Reshaping a nanobody against a Streptomyces NUDIX domain-containing protein

Target, the NUDIX protein (possibly a single domain of it): MIECVRAVLLTPAGRLLLIRRTWPGATPYRVFPGGHVEPDDPGLRAALVREIREETGAEPQITGLLHVLADAHQRQYFYLARIRSWSRRTAPVRSSPTRTAASTGSRKSR

Starting nanobody: QVQLVESGGGLVQAGGSLRLSCGASGTTSNIFLVGWYRQASGKQRELVASIDALSYANYADSVKGRFTISRDNAKNTVYLQMNSLKPEDTAVYYCKAEAVGTVGAEDYWGQGTQVTVSS

Co-folded model of the target and the binder:
């Protein structure tokens, strides 16, 4: 069972911030910021703060757990969170050489 | 998986009030944001107000102080109280729910309800 944390990340204007994924030759898509919980993380909230910093360069204000999705492979914890500011240039580096590289940018959802 | 039904629209004199309701049914536990949008004839749909799952609300500048969004979790209903209505508020008002989907966010829209403000 893999554990993941995800943020429903809202701006001060109440817009949803998603991570836009782009791949060579593929249609861009948008995902909730987040990722796997790592063994060194002190807890789920800490894991989420780490992931959001890596993806946006900003510190989220987590308000609470919204929803849990679980299937045979993973358990995903979705937290409602606010963010005051973020950098458009703060994005995860492209994936390892063993997979298609992607560029990531922050984008508000209306 | 989510169905939205708006009600409460109609004809009202300038300065009057209306309350719109957006009732949600189906799988509602994953909804994180509900918004009211409006579209006047010949114009683009615009956000009017939104409220998140923890009741934090946001408003367009054009309606601040006049409109109030609220929610009743027991009824799975979001309300838009519209006071001090002006002719420029005339539009079809749409409810939108945003929910956590399997891959990303999923959007659900209601059918719309007409609000007409006469002078």
């Amino acid at each position: 069972m893999i554990e993941c944390v995800r943020a429903v990340l809202l701006t001060p204007a109440g817009r949803l911030l998603l991570i836009r994924r782009t791949w060579p030759g593929a249609t861009p898509y948008r995902v909730f910021p987040g990722g796997h919980v790592e063994p060194d993380d002190p807890g789920l909230r800490a894991a989420l703060v780490r992931e959001i910093r890596e993806e946006t360069g900003a510190e989220p204000q987590i308000t609470g757990l919204l929803h849990v999705l679980a299937d045979a492979h993973q358990r995903q914890y979705f937290y409602l969170a606010r963010i005051r500011s973020w950098s458009r240039r703060t994005a995860p580096v492209r994936s390892s050489p063993t997979r298609t590289a992607a560029s990531t940018g922050s984008r508000k959802s209306r | 998986q989510v169905q939205l039904v708006e009600s409460g629209g109609g004809l009202v004199q300038a300065g009057g009030s209306l309350r719109l309701s957006c009732g949600a049914s189906g799988t509602t536990s994953n909804i994180f944001l509900v918004g009211w949008y409006r579209q006047a004839s010949g114009k683009q749909r615009e956000l009017v107000a939104s409220i998140d799952a923890l009741s934090y609300a946001n408003y367009a500048d054009s309606v601040k102080g006049r409109f109030t969004i609220s929610r009743d979790n027991a009824k799975n209903t979001v309300y838009l109280q519209m006071n001090s209505l002006k002719p420029e508020d005339t539009a079809v008002y749409y409810c939108k729910a945003e929910a956590v989907g399997t891959v990303g966010a999923e959007d659900y829209w209601g059918q719309g309800t007409q609000v007409t403000v006469s002078s």

The site lies mostly on the target's strands, where hydrophobic residues such as Val8, Leu10, Phe78 and Leu80 are joined by His67, Arg82 and, from loops, Leu16 and Phe32. The nanobody meets it with all three binding loops, CDR1, CDR2 and CDR3. Residues are numbered sequentially along each chain, not by an antibody scheme, and both chains have a Phe32. Every complex here is a model, and every outcome is a prediction drawn from it rather than a measurement.

1. F32N leaves predicted affinity about the same. In CDR1, the binder's Phe32 rests against target Val8, Leu16 and Phe32. Asparagine keeps only Val8 but hydrogen-bonds to target His67. The pose shifts, taking binder Asn30 off His67 and adding contacts with target Leu16, Leu66 and Leu69, which may offset the lost ring. The starting nanobody remains the working design.

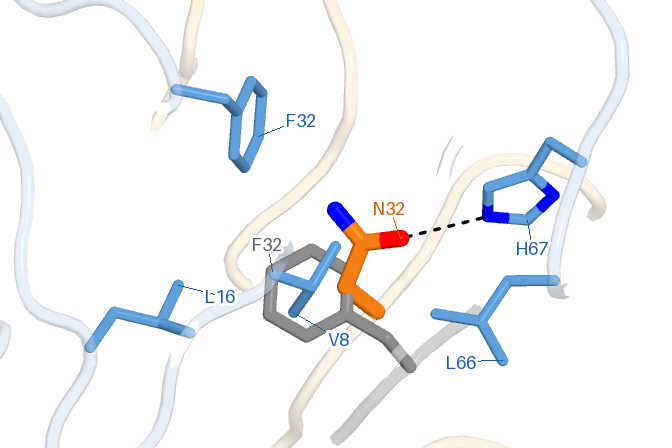
F32N, with the old side chain gray, the new one orange, and target Val8, Leu16, Phe32 and His67 blue. Here and below, any dashes link polar atoms that lie close in one sampled model; a bond that most other predictions lack is treated as absent in the text.

2. V100I/T102G raises predicted affinity, and both CDR3 mutations enter the working design. Val100 touched target Phe32 and Phe78; the larger Ile100 also reaches Val8 and His67. Gly102 only grazes the surface. In the shifted pose, binder Asp52 leaves target Leu10, while binder Val103 meets target Val31 and forms a backbone-to-backbone hydrogen bond with target Phe32. Better hydrophobic filling, a more flexible loop, or both could be responsible.

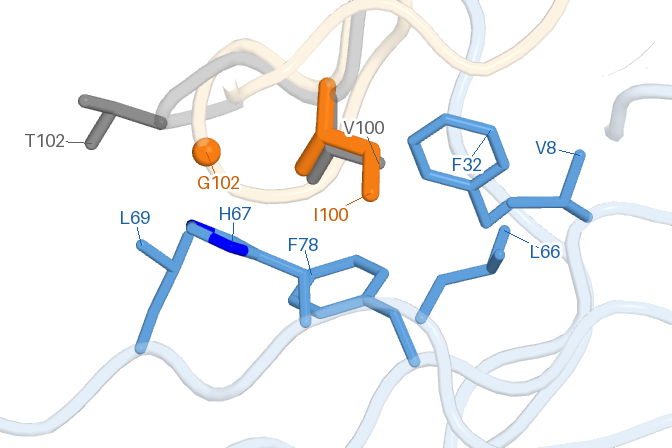
V100I/T102G beside target Val8, Phe32, His67 and Phe78.

3. With L54R/I100T, predicted affinity is far lower. Leu54 in CDR2 lay against target Thr63 and Leu80, and Ile100 sat among largely hydrophobic side chains. Polar replacements plausibly suit these surfaces poorly, but the variant cannot be placed reliably, so its contacts are unknown.

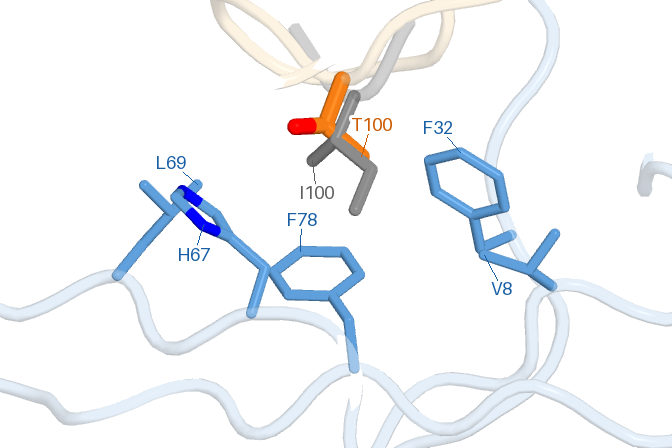
I100T laid onto the earlier pose, near target Val8, Phe32 and Phe78.

4. F32N/N58Q lowers predicted affinity sharply and leaves the pose uncertain. It removes the CDR1 ring and lengthens CDR2's Asn58, which touched target Ala13. Since F32N was tolerated in step 1, either the altered CDR3 makes the ring more important or Gln58 adds a cost.

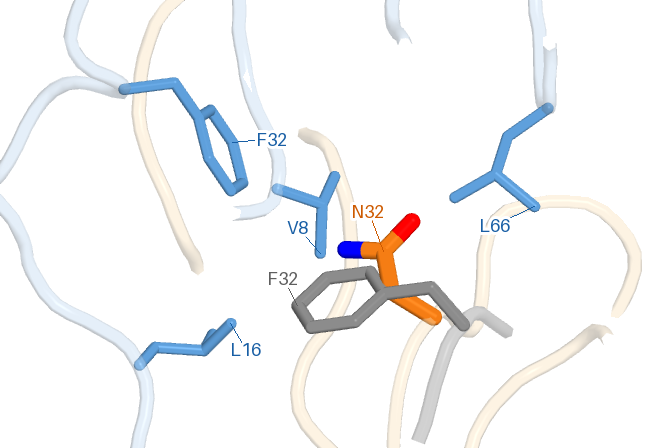
F32N with target Val8, Leu16 and Phe32.

5. Predicted affinity is also far lower for F32E/D52Y, which has no dependable pose. Glutamate brings a charge to a position facing hydrophobic residues. Tyrosine replaces CDR2's Asp52, which touched target Leu80 and formed a salt bridge with Arg82. Either change could be costly.

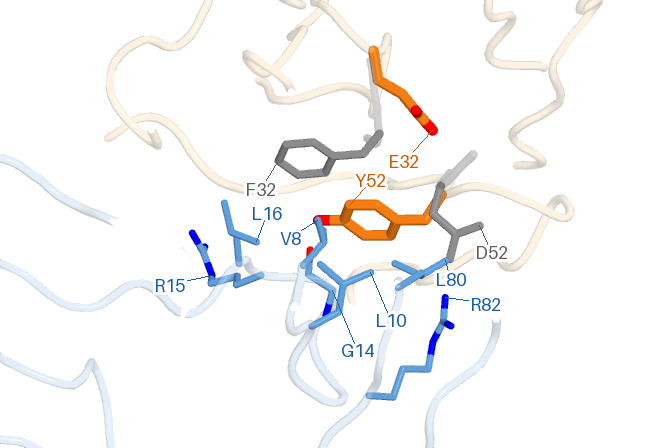
F32E/D52Y laid onto the earlier pose, near target Val8, Leu16, Leu80 and Arg82.

6. D52R/N58Q gives lower predicted affinity. The new contacts cannot be trusted, but reversing the charge of Asp52 would turn its attraction to target Arg82 into repulsion. The effect of Gln58 again cannot be separated.

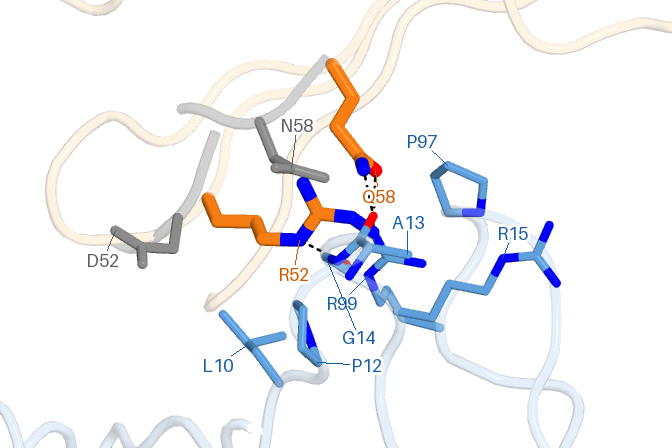
D52R/N58Q with target Leu10, Pro12, Ala13 and Gly14.

7. Predicted affinity is higher with L33M/G104T, and the pair is carried forward. Leu33 in CDR1 only brushed target Leu10 and Gly14, whereas the longer, flexible methionine settles against Leu10. Position 104 in CDR3 skims target Arg30, Val31 and Phe32 both before and after. The contacts point toward Met33, although neither mutation is tested alone.

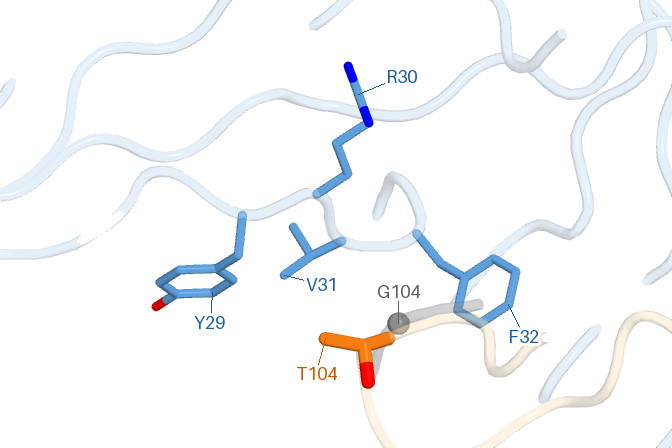
G104T alongside target Arg30, Val31 and Phe32.

8. Y56E/I100S lowers predicted affinity. In CDR2, Glu56 keeps tyrosine's contact with target Arg82 and adds a salt bridge. Ser100, however, holds only target Phe32, giving up Val8, His67 and Phe78, and binder Val103 leaves target Val31. The lost packing seems to outweigh both the new charge pair and fresh contacts with target Leu16, Leu18 and Gln76.

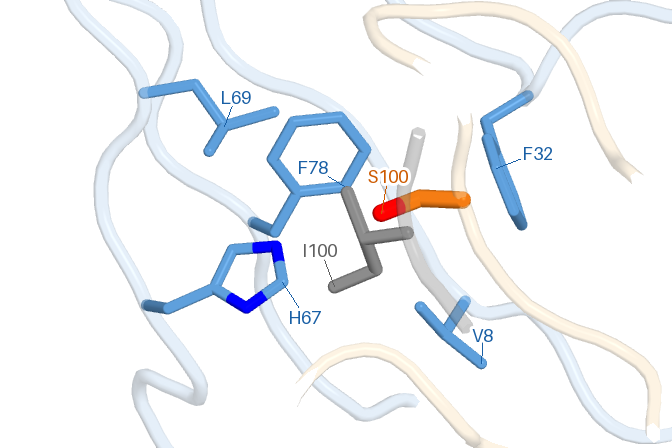
I100S among target Val8, Phe32, His67 and Phe78.

9. I100W/G102K sends predicted affinity far lower, with no reliable pose. Tryptophan may be too bulky for the space isoleucine fills, while lysine puts a long, charged side chain where glycine skirted target Phe32, Leu69 and Phe78.

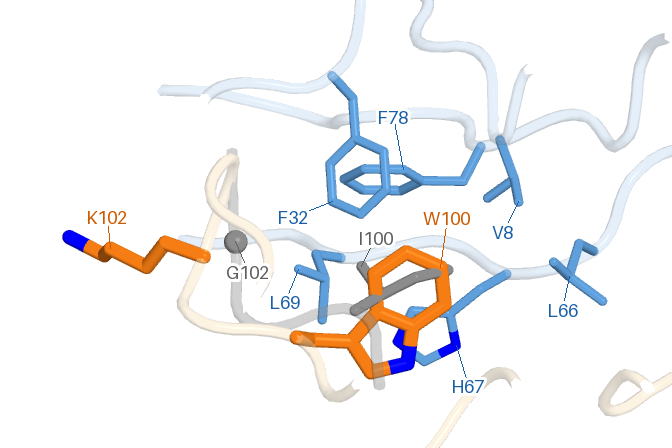
I100W/G102K with target Val8, Phe32, Leu69 and Phe78.

10. For M33Y, predicted affinity is lower. Methionine's contact with target Leu10 disappears, and tyrosine finds no lasting partner. A rigid ring apparently cannot follow the path of the flexible chain.

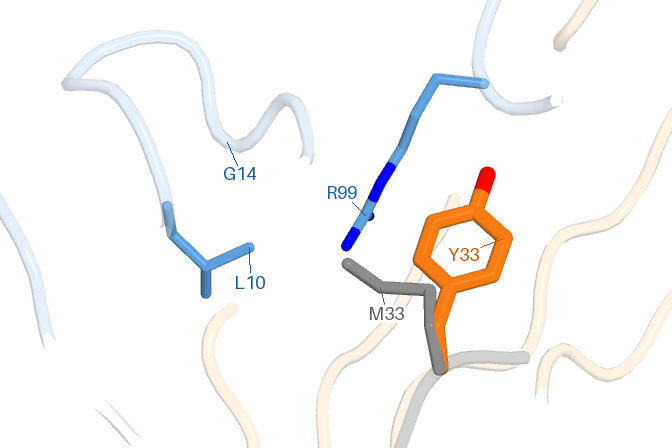
M33Y near target Leu10 and Gly14.

11. S29T makes no appreciable difference to predicted affinity and is not kept. Serine and threonine alike only graze target His67 from CDR1, so the extra methyl group seems to have little to engage.

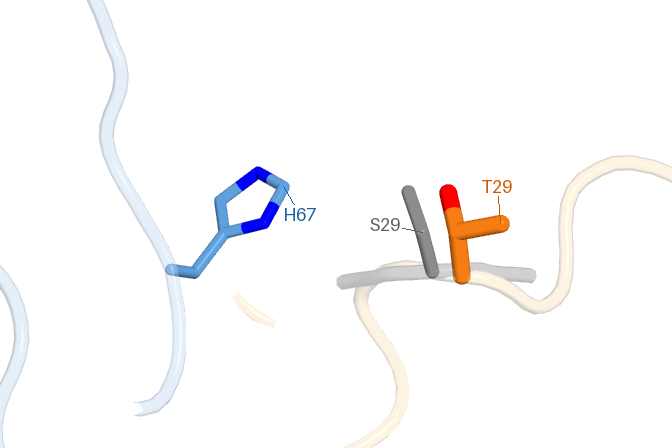
S29T beside target His67.

12. N30V/N58G results in lower predicted affinity. Val30 in CDR1 still leans on target His67, but Gly58 loses asparagine's light touch on the target's Pro12 to Gly14 loop, and the pose moves. That loss or a looser backbone may matter, though the contacts do not settle the cause.

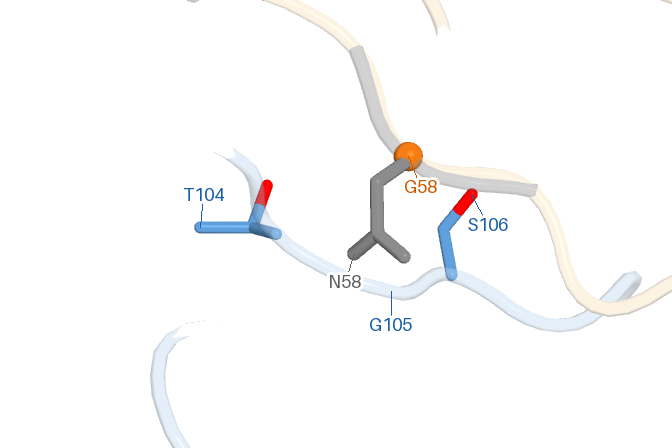
N58G, with the old binder laid onto the new pose, near target Thr104, Gly105 and Ser106.

13. Predicted affinity falls with M33S/D52G. Both original residues were touching target Leu10, and Asp52 also paired with Arg82; neither small replacement holds a steady contact. The binder shifts, gaining a salt bridge from its Glu98 to target Arg30 and contacts with Gly14 and Leu80, but losing CDR3 packing on target Val8 and Val31. The gains apparently fall short.

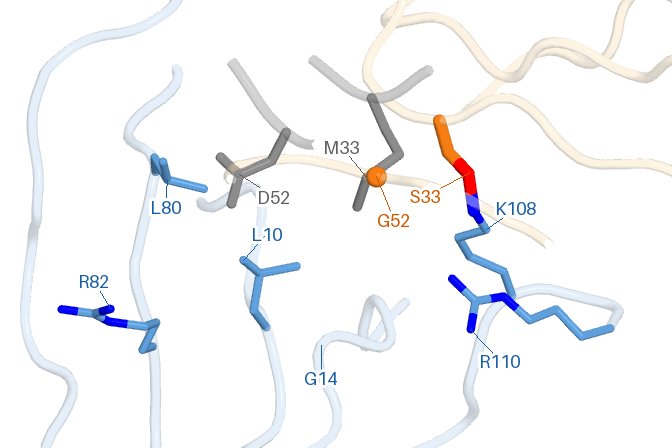
M33S/D52G with target Leu10, Gly14, Leu80 and Arg82.

14. Y56D/I100R yields far lower predicted affinity and no trustworthy pose. Aspartate removes the ring that lay against target Arg82, and arginine would carry a charge into the hydrophobic patch around Ile100. Burying that charge is a plausible penalty, though it is not isolated here.

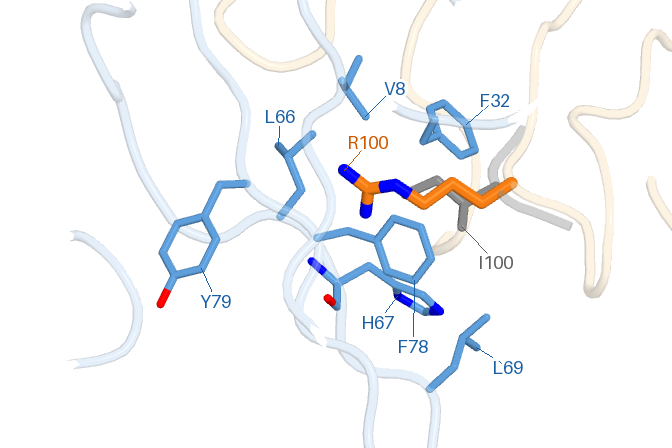
I100R laid onto the earlier pose, among target Val8, Phe32, His67 and Phe78.

15. L54A makes predicted affinity far higher and joins the working design. Leucine pressed against target Thr63 and Leu80, which alanine hardly reaches. This single mutation owns the gain, yet the contacts do not explain it. Perhaps leucine crowded the surface and a smaller residue lets CDR2 sit more comfortably.

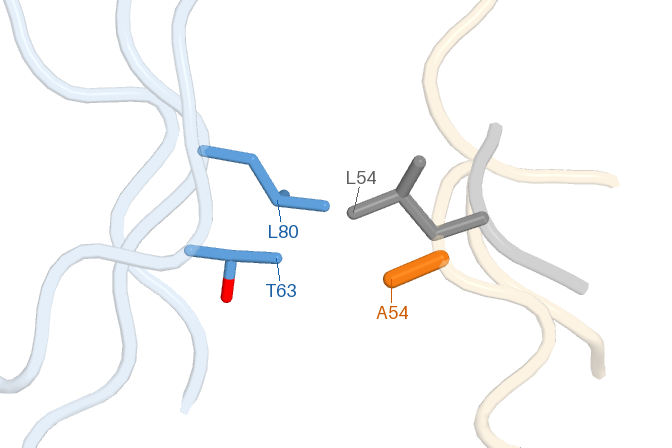
L54A beside target Thr63 and Leu80.

16. With F32P/T104I, predicted affinity drops steeply. Pro32 retains target Val8 but loses Leu16 and Phe32, while Ile104 finds target Tyr29. As the pose shifts, binder Met33, Asn58 and Ile100 part from target Leu10, Ala13 and Val8, respectively. Proline may distort CDR1 as well as removing the ring, though Ile104 could also drive the movement.

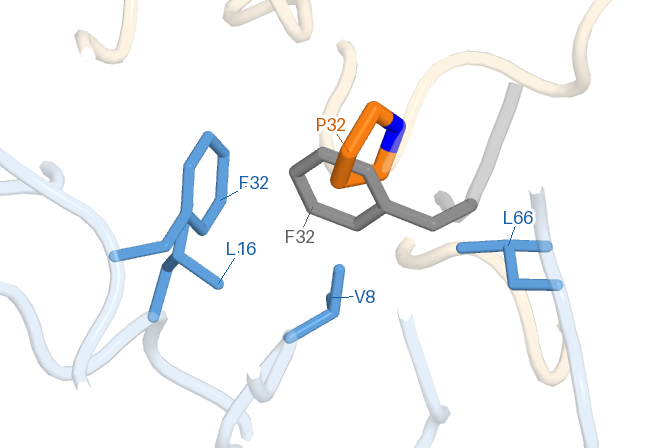
F32P with target Val8, Leu16 and Phe32.

17. N58Y/E98N leaves predicted affinity essentially level, so the working design stands. Tyr58 keeps target Ala13 and adds Gly14, while position 98 in CDR3 has no steady partner in either form. Extra contact with this target loop brings no evident benefit.

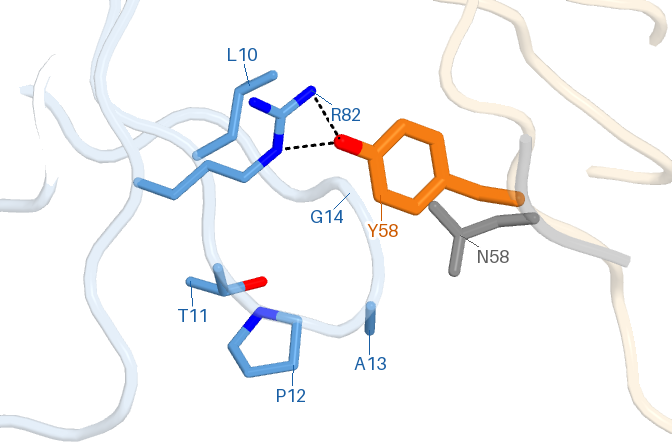
N58Y near target Pro12, Ala13 and Gly14.

18. Predicted affinity is about unchanged by N30Q/Y56N, which is not adopted. The longer Gln30 reaches target Leu66 as well as His67, whereas Asn56 nearly loses tyrosine's contact with target Arg82. The effects may cancel, or both may be small.

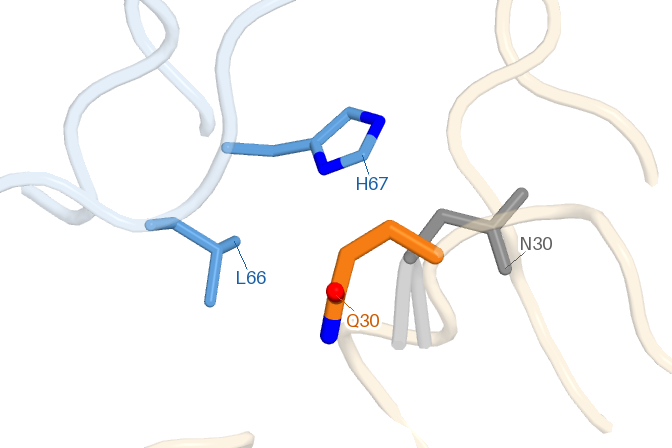
N30Q beside target Leu66 and His67.

19. N58S/G102D lowers predicted affinity. Ser58 scarcely reaches target Ala13, and Asp102 sets a charge near target Leu69, Gln76 and Phe78. Binder Thr104 gains a hydrogen bond to the backbone of target Arg30, but binder Ala105 comes off target Phe32. Thinner packing and an unpaired charge could both contribute.

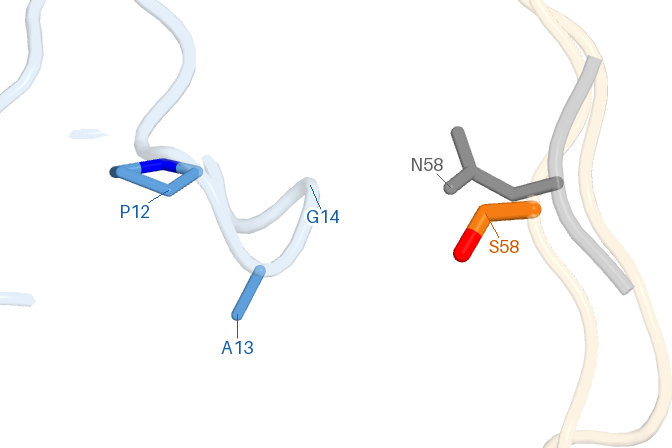
N58S near target Pro12, Ala13 and Gly14.

The best design is the one reached in step 15. It carries L33M/L54A/V100I/T102G/G104T, its predicted affinity is far higher than the starting nanobody's, and its interface is modelled with confidence.

Final nanobody: QVQLVESGGGLVQAGGSLRLSCGASGTTSNIFMVGWYRQASGKQRELVASIDAASYANYADSVKGRFTISRDNAKNTVYLQMNSLKPEDTAVYYCKAEAIGGVTAEDYWGQGTQVTVSS

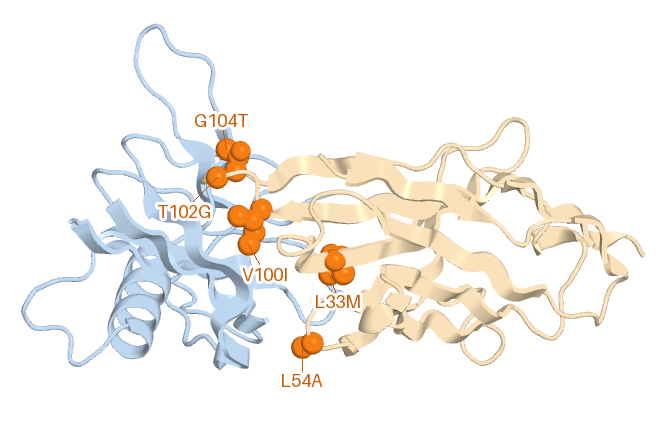
The whole final complex, with the target pale blue, the binder pale orange and the mutated side chains as orange spheres.

For this target, the predictions favor a hydrophobic center built from binder Phe32, against target Val8, Leu16 and Phe32, and binder Ile100, against target Val8, Phe32, Leu66, His67 and Phe78. Around it, they favor a flexible methionine at binder position 33 to reach target Leu10, an aspartate at 52 to pair with target Arg82, and a small alanine at 54. In the preferred CDR3, glycine occupies 102, Val103 bonds to the backbone of target Phe32, and Ala105 rests against that same residue. Binder positions 29, 30, 56, 58 and 98 accept some substitutions with little predicted change.

The predictions argue against polar, charged or very bulky residues at binder position 100, charge at 102, tyrosine or serine at 33, loss of the acid at 52, and removal of the ring at 32 once CDR3 is remodelled. Most of these lessons rest on paired mutations; the most direct are the preferences for methionine over tyrosine at 33 and alanine over leucine at 54.